# Reshaping a minibinder for a helix-turn-helix protein

The target was a helix-turn-helix domain-containing protein from Actinomycetes, possibly a single domain of it. Its binding site combined a hydrophobic strand surface with neighboring loops and positively charged arginines.

Target sequence: MREQTPTLDEIRGWPATVSVVQAARALGISRATFYRLIAANQAPVRVIDFMTTKRVVTNSIIRLLEAE

Starting sequence of the 93-residue minibinder: SKKDISKLSKEELQELLIVGFDIGLSEVLKKTDKDPEEVAKELAKDLAEAFKNGGKVKVKNPKIYKKAAKVMTDFFHKQGYEGFPLDFIFENQ

Structure prediction before any mutation:
């Protein structure tokens, strides 16, 4: 678990976008749960399409994790 | 040293383009106060269009994208890829 959950400082060093899998690890949810939220337009972070894959905007993850 | 981009698998090409996209996106965000998510969508659309059109894309505000096009092209050249689609990502129209 600890090795799969990145710290906020690690996330700040991530590229401008990350995969759904990487974002799910940061959010502490399963990949399946995250895809379900995306399909329902209920994802808590910003998701874009790039070619045939989805990318998560890293800054939206940071904003979420910094919010109280 | 020169590599042929057409020899990449679809997955390898997508991974390469994702890295270039992230580098370019960081540069565009330095040049605009637009919402980062909207900028990311625009750049992703432009890159996909450029790939479809032989490395050419028509952008309405090339000043914002000029630096991004340069750093993306430089990145692909450092990986050994030259020419289409990487030399022509953004053209003014």
């Amino acid at each position: 678990m600890r090795e799969q959950t990145p710290t906020l400082d690690e996330i700040r060093g991530w590229p401008a976008t990350v995969s759904v899998v990487q974002a799910a690890r940061a959010l502490g949810i399963s990949r399946a749960t995250f895809y379900r939220l995306i399909a329902a337009n209920q994802a808590p972070v910003r998701v874009i399409d790039f070619m045939t894959t989805k990318r998560v905007v890293t800054n939206s993850i940071i904003r979420l994790l910094e919010a109280e | 040293s020169k590599k042929d981009i057409s020899k990449l698998s679809k997955e390898e090409l997508q991974e390469l383009l994702i890295v270039g996209f992230d580098i370019g996106l960081s540069e565009v965000l330095k040049k605009t106060d637009k919402d980062p998510e909207e900028v990311a969508k625009e750049l992703a659309k432009d890159l996909a269009e450029a790939f479809k059109n032989g490395g050419k894309v028509k952008v309405k505000n090339p000043k914002i994208y000029k630096k991004a096009a340069k750093v993306m092209t430089d990145f692909f050249h450092k990986q050994g890829y030259e020419g289409f689609p990487l030399d022509f990502i953004f053209e003014n129209q």

All structures and binding outcomes described here were computed predictions, not measurements.

At the start, binder helix 1 placed L17, I18 and F21 around target F50, flanked by hydrogen bonds from binder Q14 and D22. Helix 2 ran past target R46 and I48. Each mutant carried one or two swaps in the binder and was compared with the parent sequence, the best design up to that point.

## 1. F21->M and E37->K

Against the target, the F21->M, E37->K form was predicted to perform far worse than the parent sequence. Binder F21 had rested against target I48 and F50, while binder E37 had formed a salt bridge with target R46. The mutant could not be placed reliably. Losing the aromatic ring, setting a positive charge beside arginine, or both may have been responsible.

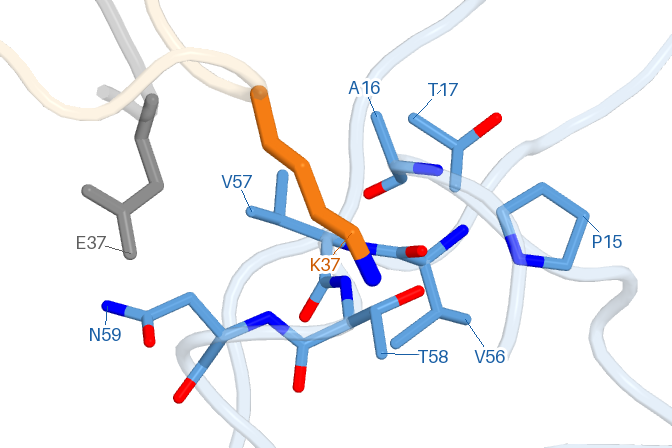
E37->K is overlaid on the earlier pose near target T17, V57 and N59, with the old side chain gray, the new one orange and target residues blue. Throughout, dashed lines are the polar contacts of just the one model drawn; only those that persist from model to model count as bonds in the text.

## 2. L25->W and K41->E

The binder with L25->W and K41->E was predicted to underperform the parent sequence badly. Binder L25 had touched target A16, and binder K41 had lain against target I48, near the like charge of R46. No dependable pose emerged. Tryptophan may have crowded the target loop, but this pair did not separate the two effects.

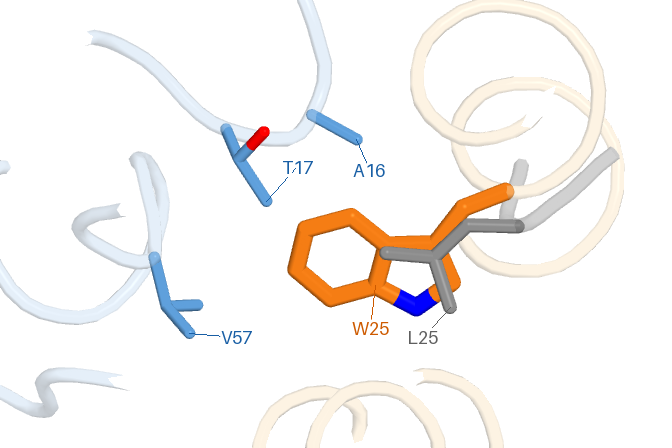
L25->W is shown with target A16, T17 and V57.

## 3. F21->D

F21->D yielded a binder expected to grip the target far less firmly than the parent sequence. A short, charged side chain replaced the ring that had covered target I48 and F50, and the docking became uncertain. Burying a carboxylate is costly, so this single swap suggested that the position needed a hydrophobic residue.

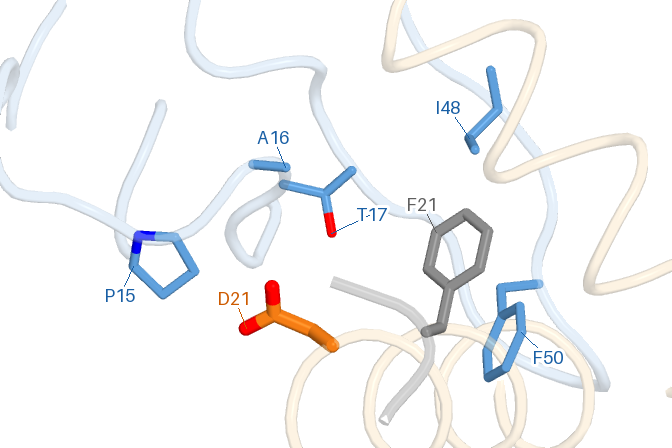
F21->D is overlaid on the earlier pose near target T17, I48 and F50.

## 4. D22->Y and A40->F

The D22->Y, A40->F form performed far worse than the parent sequence in the prediction. Binder D22 had hydrogen-bonded to the backbone and side chain of target T17, while binder A40 had only grazed target I48. The mutant found no convincing placement, perhaps because those bonds were lost or either ring was too large.

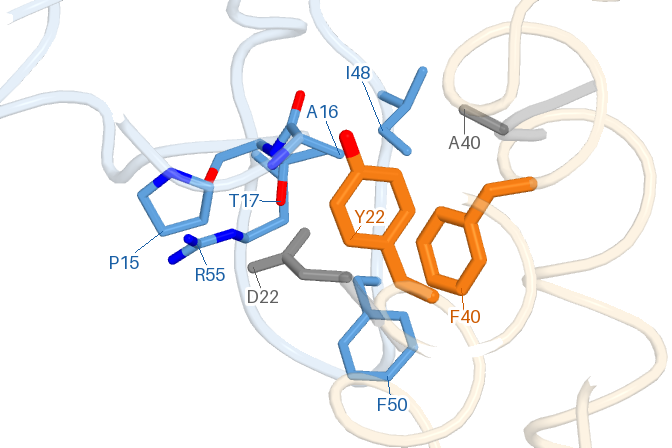
D22->Y and A40->F are overlaid on the earlier pose near target T17, I48 and R55.

## 5. L25->K and K41->R

The binder with L25->K and K41->R fell far below the parent sequence in predicted binding. Its position on the target was unresolved. Lysine put a charge where leucine had met target A16, and arginine kept a positive charge near target R46. Either could have been unfavorable.

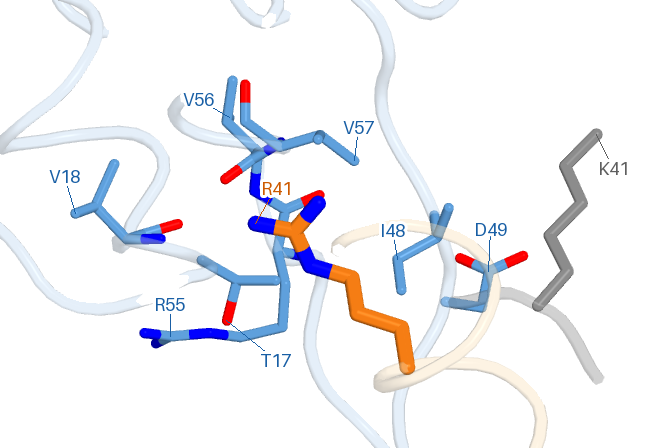
K41->R is overlaid on the earlier pose near target I48, D49 and R55.

## 6. K41->E

K41->E yielded a binder predicted to grip the target more firmly than the parent sequence. Glutamate still lay against target I48 but now formed a salt bridge with target R46, apparently turning repulsion into attraction. Binder D35, P36 and E37 gained contacts with target R63, N59 and S60, respectively, while binder A44 eased away from target F50.

The swap was carried forward. In hindsight, it pointed to L25->W as the likely liability in mutant 2.

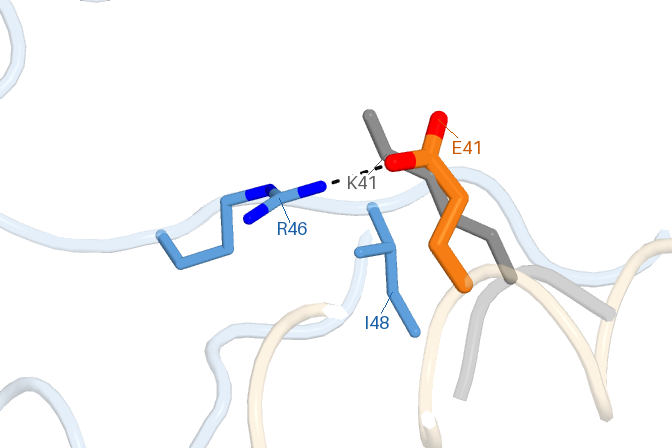
K41->E is shown with target R46 and I48.

## 7. D35->G and L47->P

Against the target, the D35->G, L47->P form was computed to perform far worse than the parent sequence. Glycine gave up the salt bridge to target R63, and binder E37 lost its bridge to target R46. Proline still touched target F50 but may have strained helix 2. New contacts with target V57 and T52 evidently did not compensate.

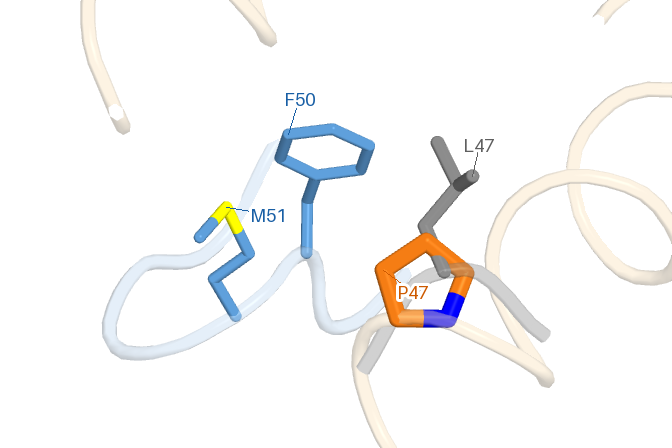
L47->P is shown near target F50 and M51, with the old binder overlaid on the new pose.

## 8. Q14->Y and E37->Y

The binder with Q14->Y and E37->Y was predicted to underperform the parent sequence by a wide margin. Binder Q14 had hydrogen-bonded to target T52, and binder E37 had paired with target R46 and R63. No trustworthy complex emerged. The missing charge or the bulk of either tyrosine could have explained the decline.

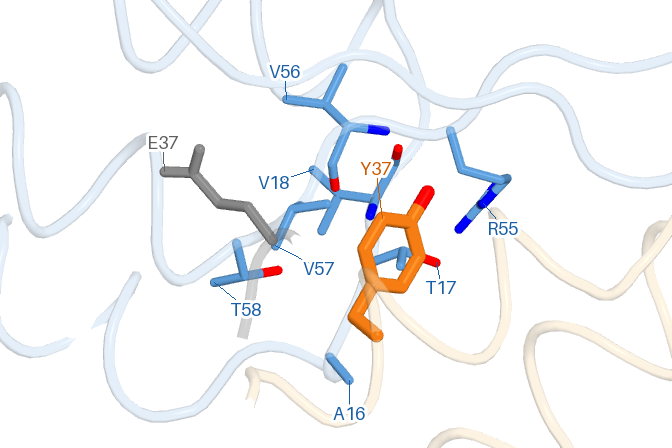
E37->Y is overlaid on the earlier pose near target T17, R55 and V57.

## 9. E15->D and A44->S

E15->D and A44->S yielded a binder with a firmer predicted grip than the parent sequence. Binder position 15 made no lasting target contact in either form, and serine, like alanine, only brushed target I48, D49 and F50. Binder E37 gained a backbone hydrogen bond to target R46, but contacts at the swapped positions did not explain the improvement. Both swaps were kept.

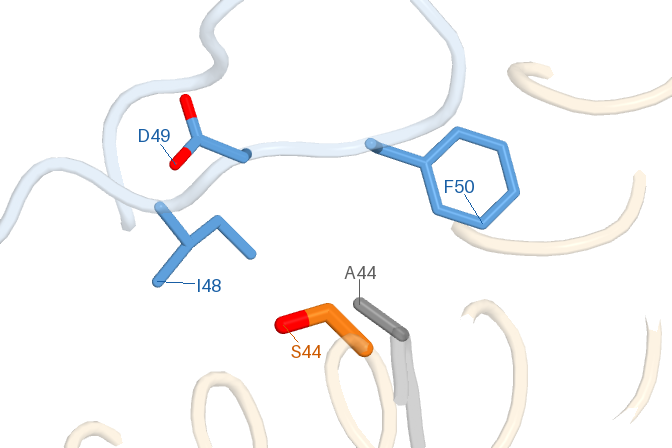
A44->S is shown with target I48, D49 and F50.

## 10. F21->Y and D35->E

The F21->Y, D35->E form was predicted to perform much worse than the parent sequence. Tyrosine still covered target I48 and F50, though it lacked phenylalanine's contact with target T17, and glutamate preserved the bridge to target R63. However, binder E37 and E38 lost their salt bridges to target R46, and the backbone hydrogen bond there disappeared. Even conservative swaps seemed able to disturb the charged network.

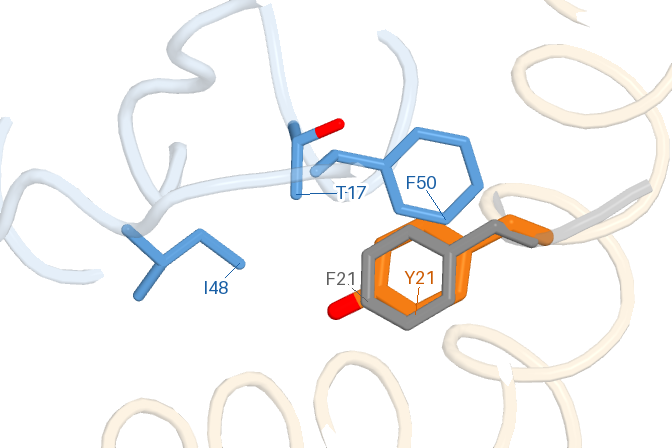
F21->Y is shown with target T17, I48 and F50.

## 11. Q14->M and F51->H

The binder with Q14->M and F51->H trailed the parent sequence greatly in computed binding. Methionine lay against target F50 and M51 without replacing glutamine's hydrogen bonds to target T52. Histidine lost the contact that binder F51 had made with target M51, and binder E38 lost its bridge to target R46. These losses presumably outweighed the gains elsewhere along helix 2.

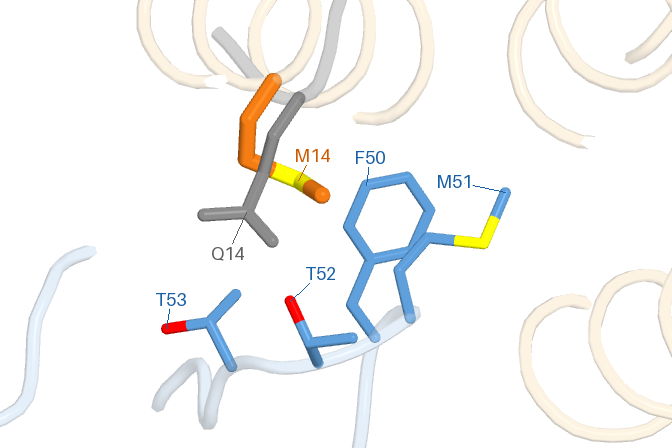
Q14->M is shown with target F50, M51, T52 and T53.

## 12. S26->F and P36->H

S26->F and P36->H yielded a binder expected to hold the target far less firmly than the parent sequence. Binder S26 had skimmed target A16, and binder P36 had sat against target N59. The mutant lacked a reliable pose, possibly because this end of the interface had little room for larger side chains.

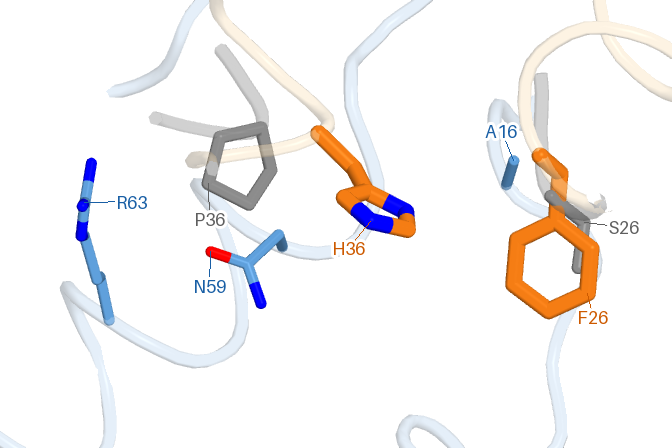
S26->F and P36->H are overlaid on the earlier pose near target A16, N59 and R63.

## 13. Q14->Y and A40->Y

Against the target, the Q14->Y, A40->Y form was modelled as performing far worse than the parent sequence. Binder Q14 had hydrogen-bonded to target T52, and the small binder A40 had fitted against target V57. The docking was again uncertain. Lost hydrogen bonds and crowding were both plausible causes.

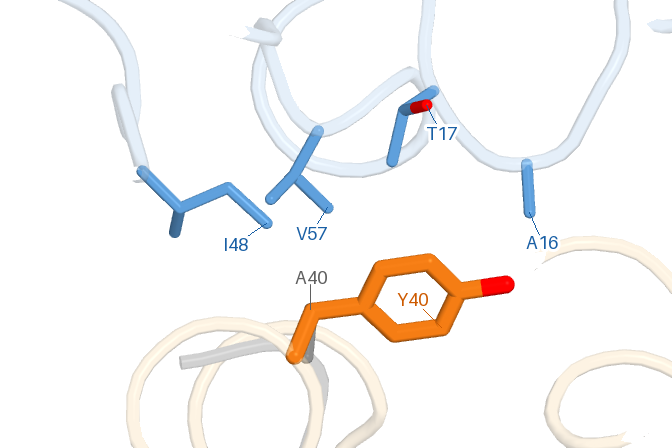
A40->Y is overlaid on the earlier pose near target A16, T17, I48 and V57.

## 14. L17->M and Y65->F

The binder with L17->M and Y65->F was predicted to outbind the parent sequence. Methionine retained leucine's contacts with target F50 and M51, while binder position 65, in helix 3, had no persistent target contact before or after. Binder S44 gained a hydrogen bond to the backbone of target D49. The flexible methionine may have fitted better, or phenylalanine may have adjusted the binder's own packing. Both swaps were carried forward.

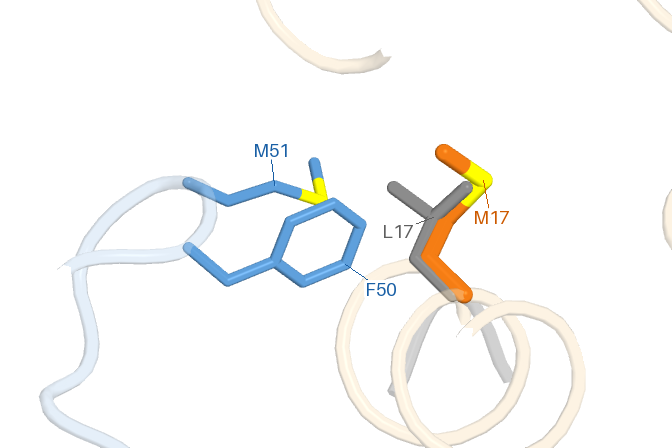
L17->M is shown with target F50 and M51.

## 15. D22->N and V28->A

D22->N and V28->A yielded a binder with a much weaker predicted grip than the parent sequence. Binder D22 had touched target P15, hydrogen-bonded to target T17 and formed a salt bridge with target R55. The mutant docked differently, with asparagine against target I48 and F50. Binder position 28 made no stable target contact in either form, although an effect on folding remained possible.

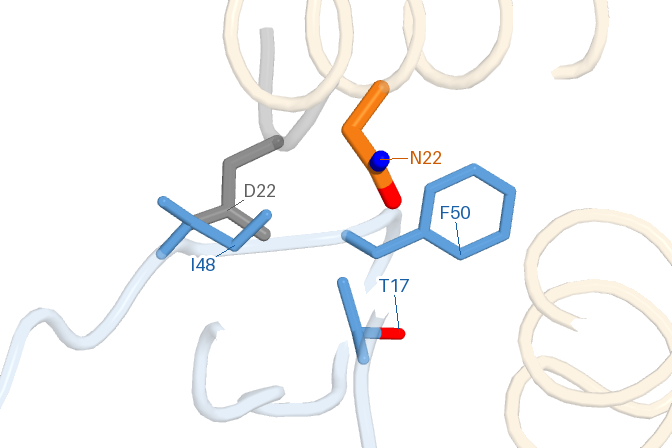
D22->N is shown near target T17, I48 and F50, with the old binder overlaid on the new pose.

## 16. D22->N

The form with D22->N alone was predicted to perform far worse than the parent sequence. The pose changed again, and asparagine lay against target I48 and F50 instead of T17 and R55. V28->A was therefore not needed for the decline. Because asparagine is nearly the same size as aspartate, the carboxylate's charge and ability to accept hydrogen bonds probably mattered most.

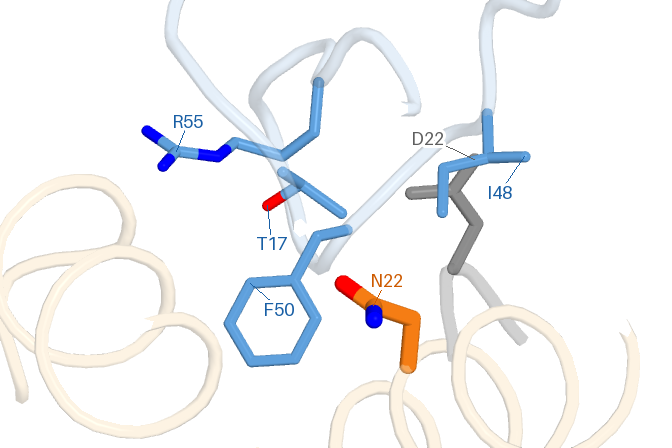
D22->N is shown near target T17, I48, F50 and R55, with the old binder overlaid on the new pose.

## 17. V19->E

The binder with V19->E roughly matched the parent sequence in predicted binding. Neither side chain engaged the target consistently. Binder S44 lost its hydrogen bond to target D49, suggesting that this bond was not essential. The swap was not kept.

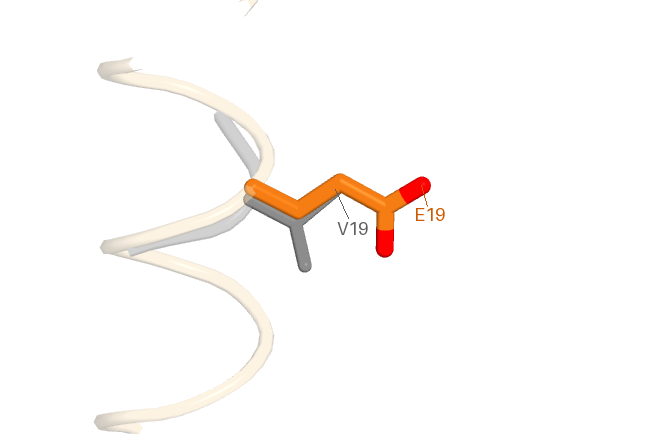
V19->E is shown with no target residue close enough to draw.

## The final design and what the target favored

The best design was mutant 14, which carried E15->D, L17->M, K41->E, A44->S and Y65->F. It was predicted to bind far better than the starting design, and its interface was modelled with confidence.

Final sequence: SKKDISKLSKEELQDLMIVGFDIGLSEVLKKTDKDPEEVAEELSKDLAEAFKNGGKVKVKNPKIFKKAAKVMTDFFHKQGYEGFPLDFIFENQ

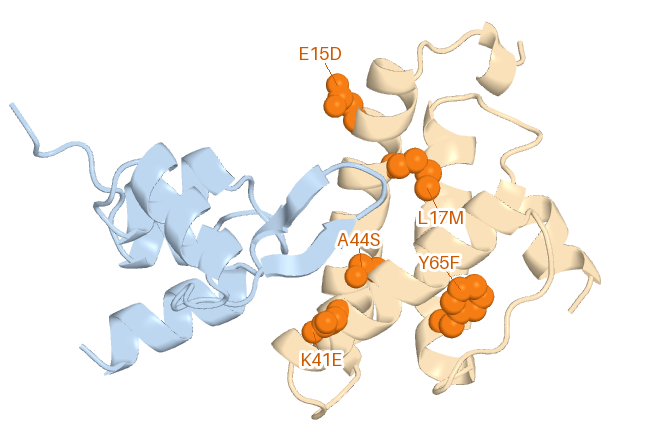
The final complex is shown with the target pale blue, the binder pale orange and the side chains that differ from the start as orange spheres.

The predictions favored a hydrophobic center, with binder M17, I18 and F21 around target F50, and binder L25 and F51 against target A16 and M51, respectively. Polar anchors flanked it: binder Q14 hydrogen-bonded to target T52, and the carboxylate of binder D22 engaged target T17 and R55. They also favored an acidic patch, binder D35, E37, E38 and E41, facing target R46 and R63, with compact residues at binder positions 36, 40 and 44.

The clearest things to avoid in the binder, each isolated by a single swap, were aspartate at position 21, a neutral amide at 22 and lysine at 41. Paired swaps argued more tentatively against large aromatic residues at 14, 25, 26 and 40, loss of the negative charge at 35 or 37, and proline in the middle of helix 2.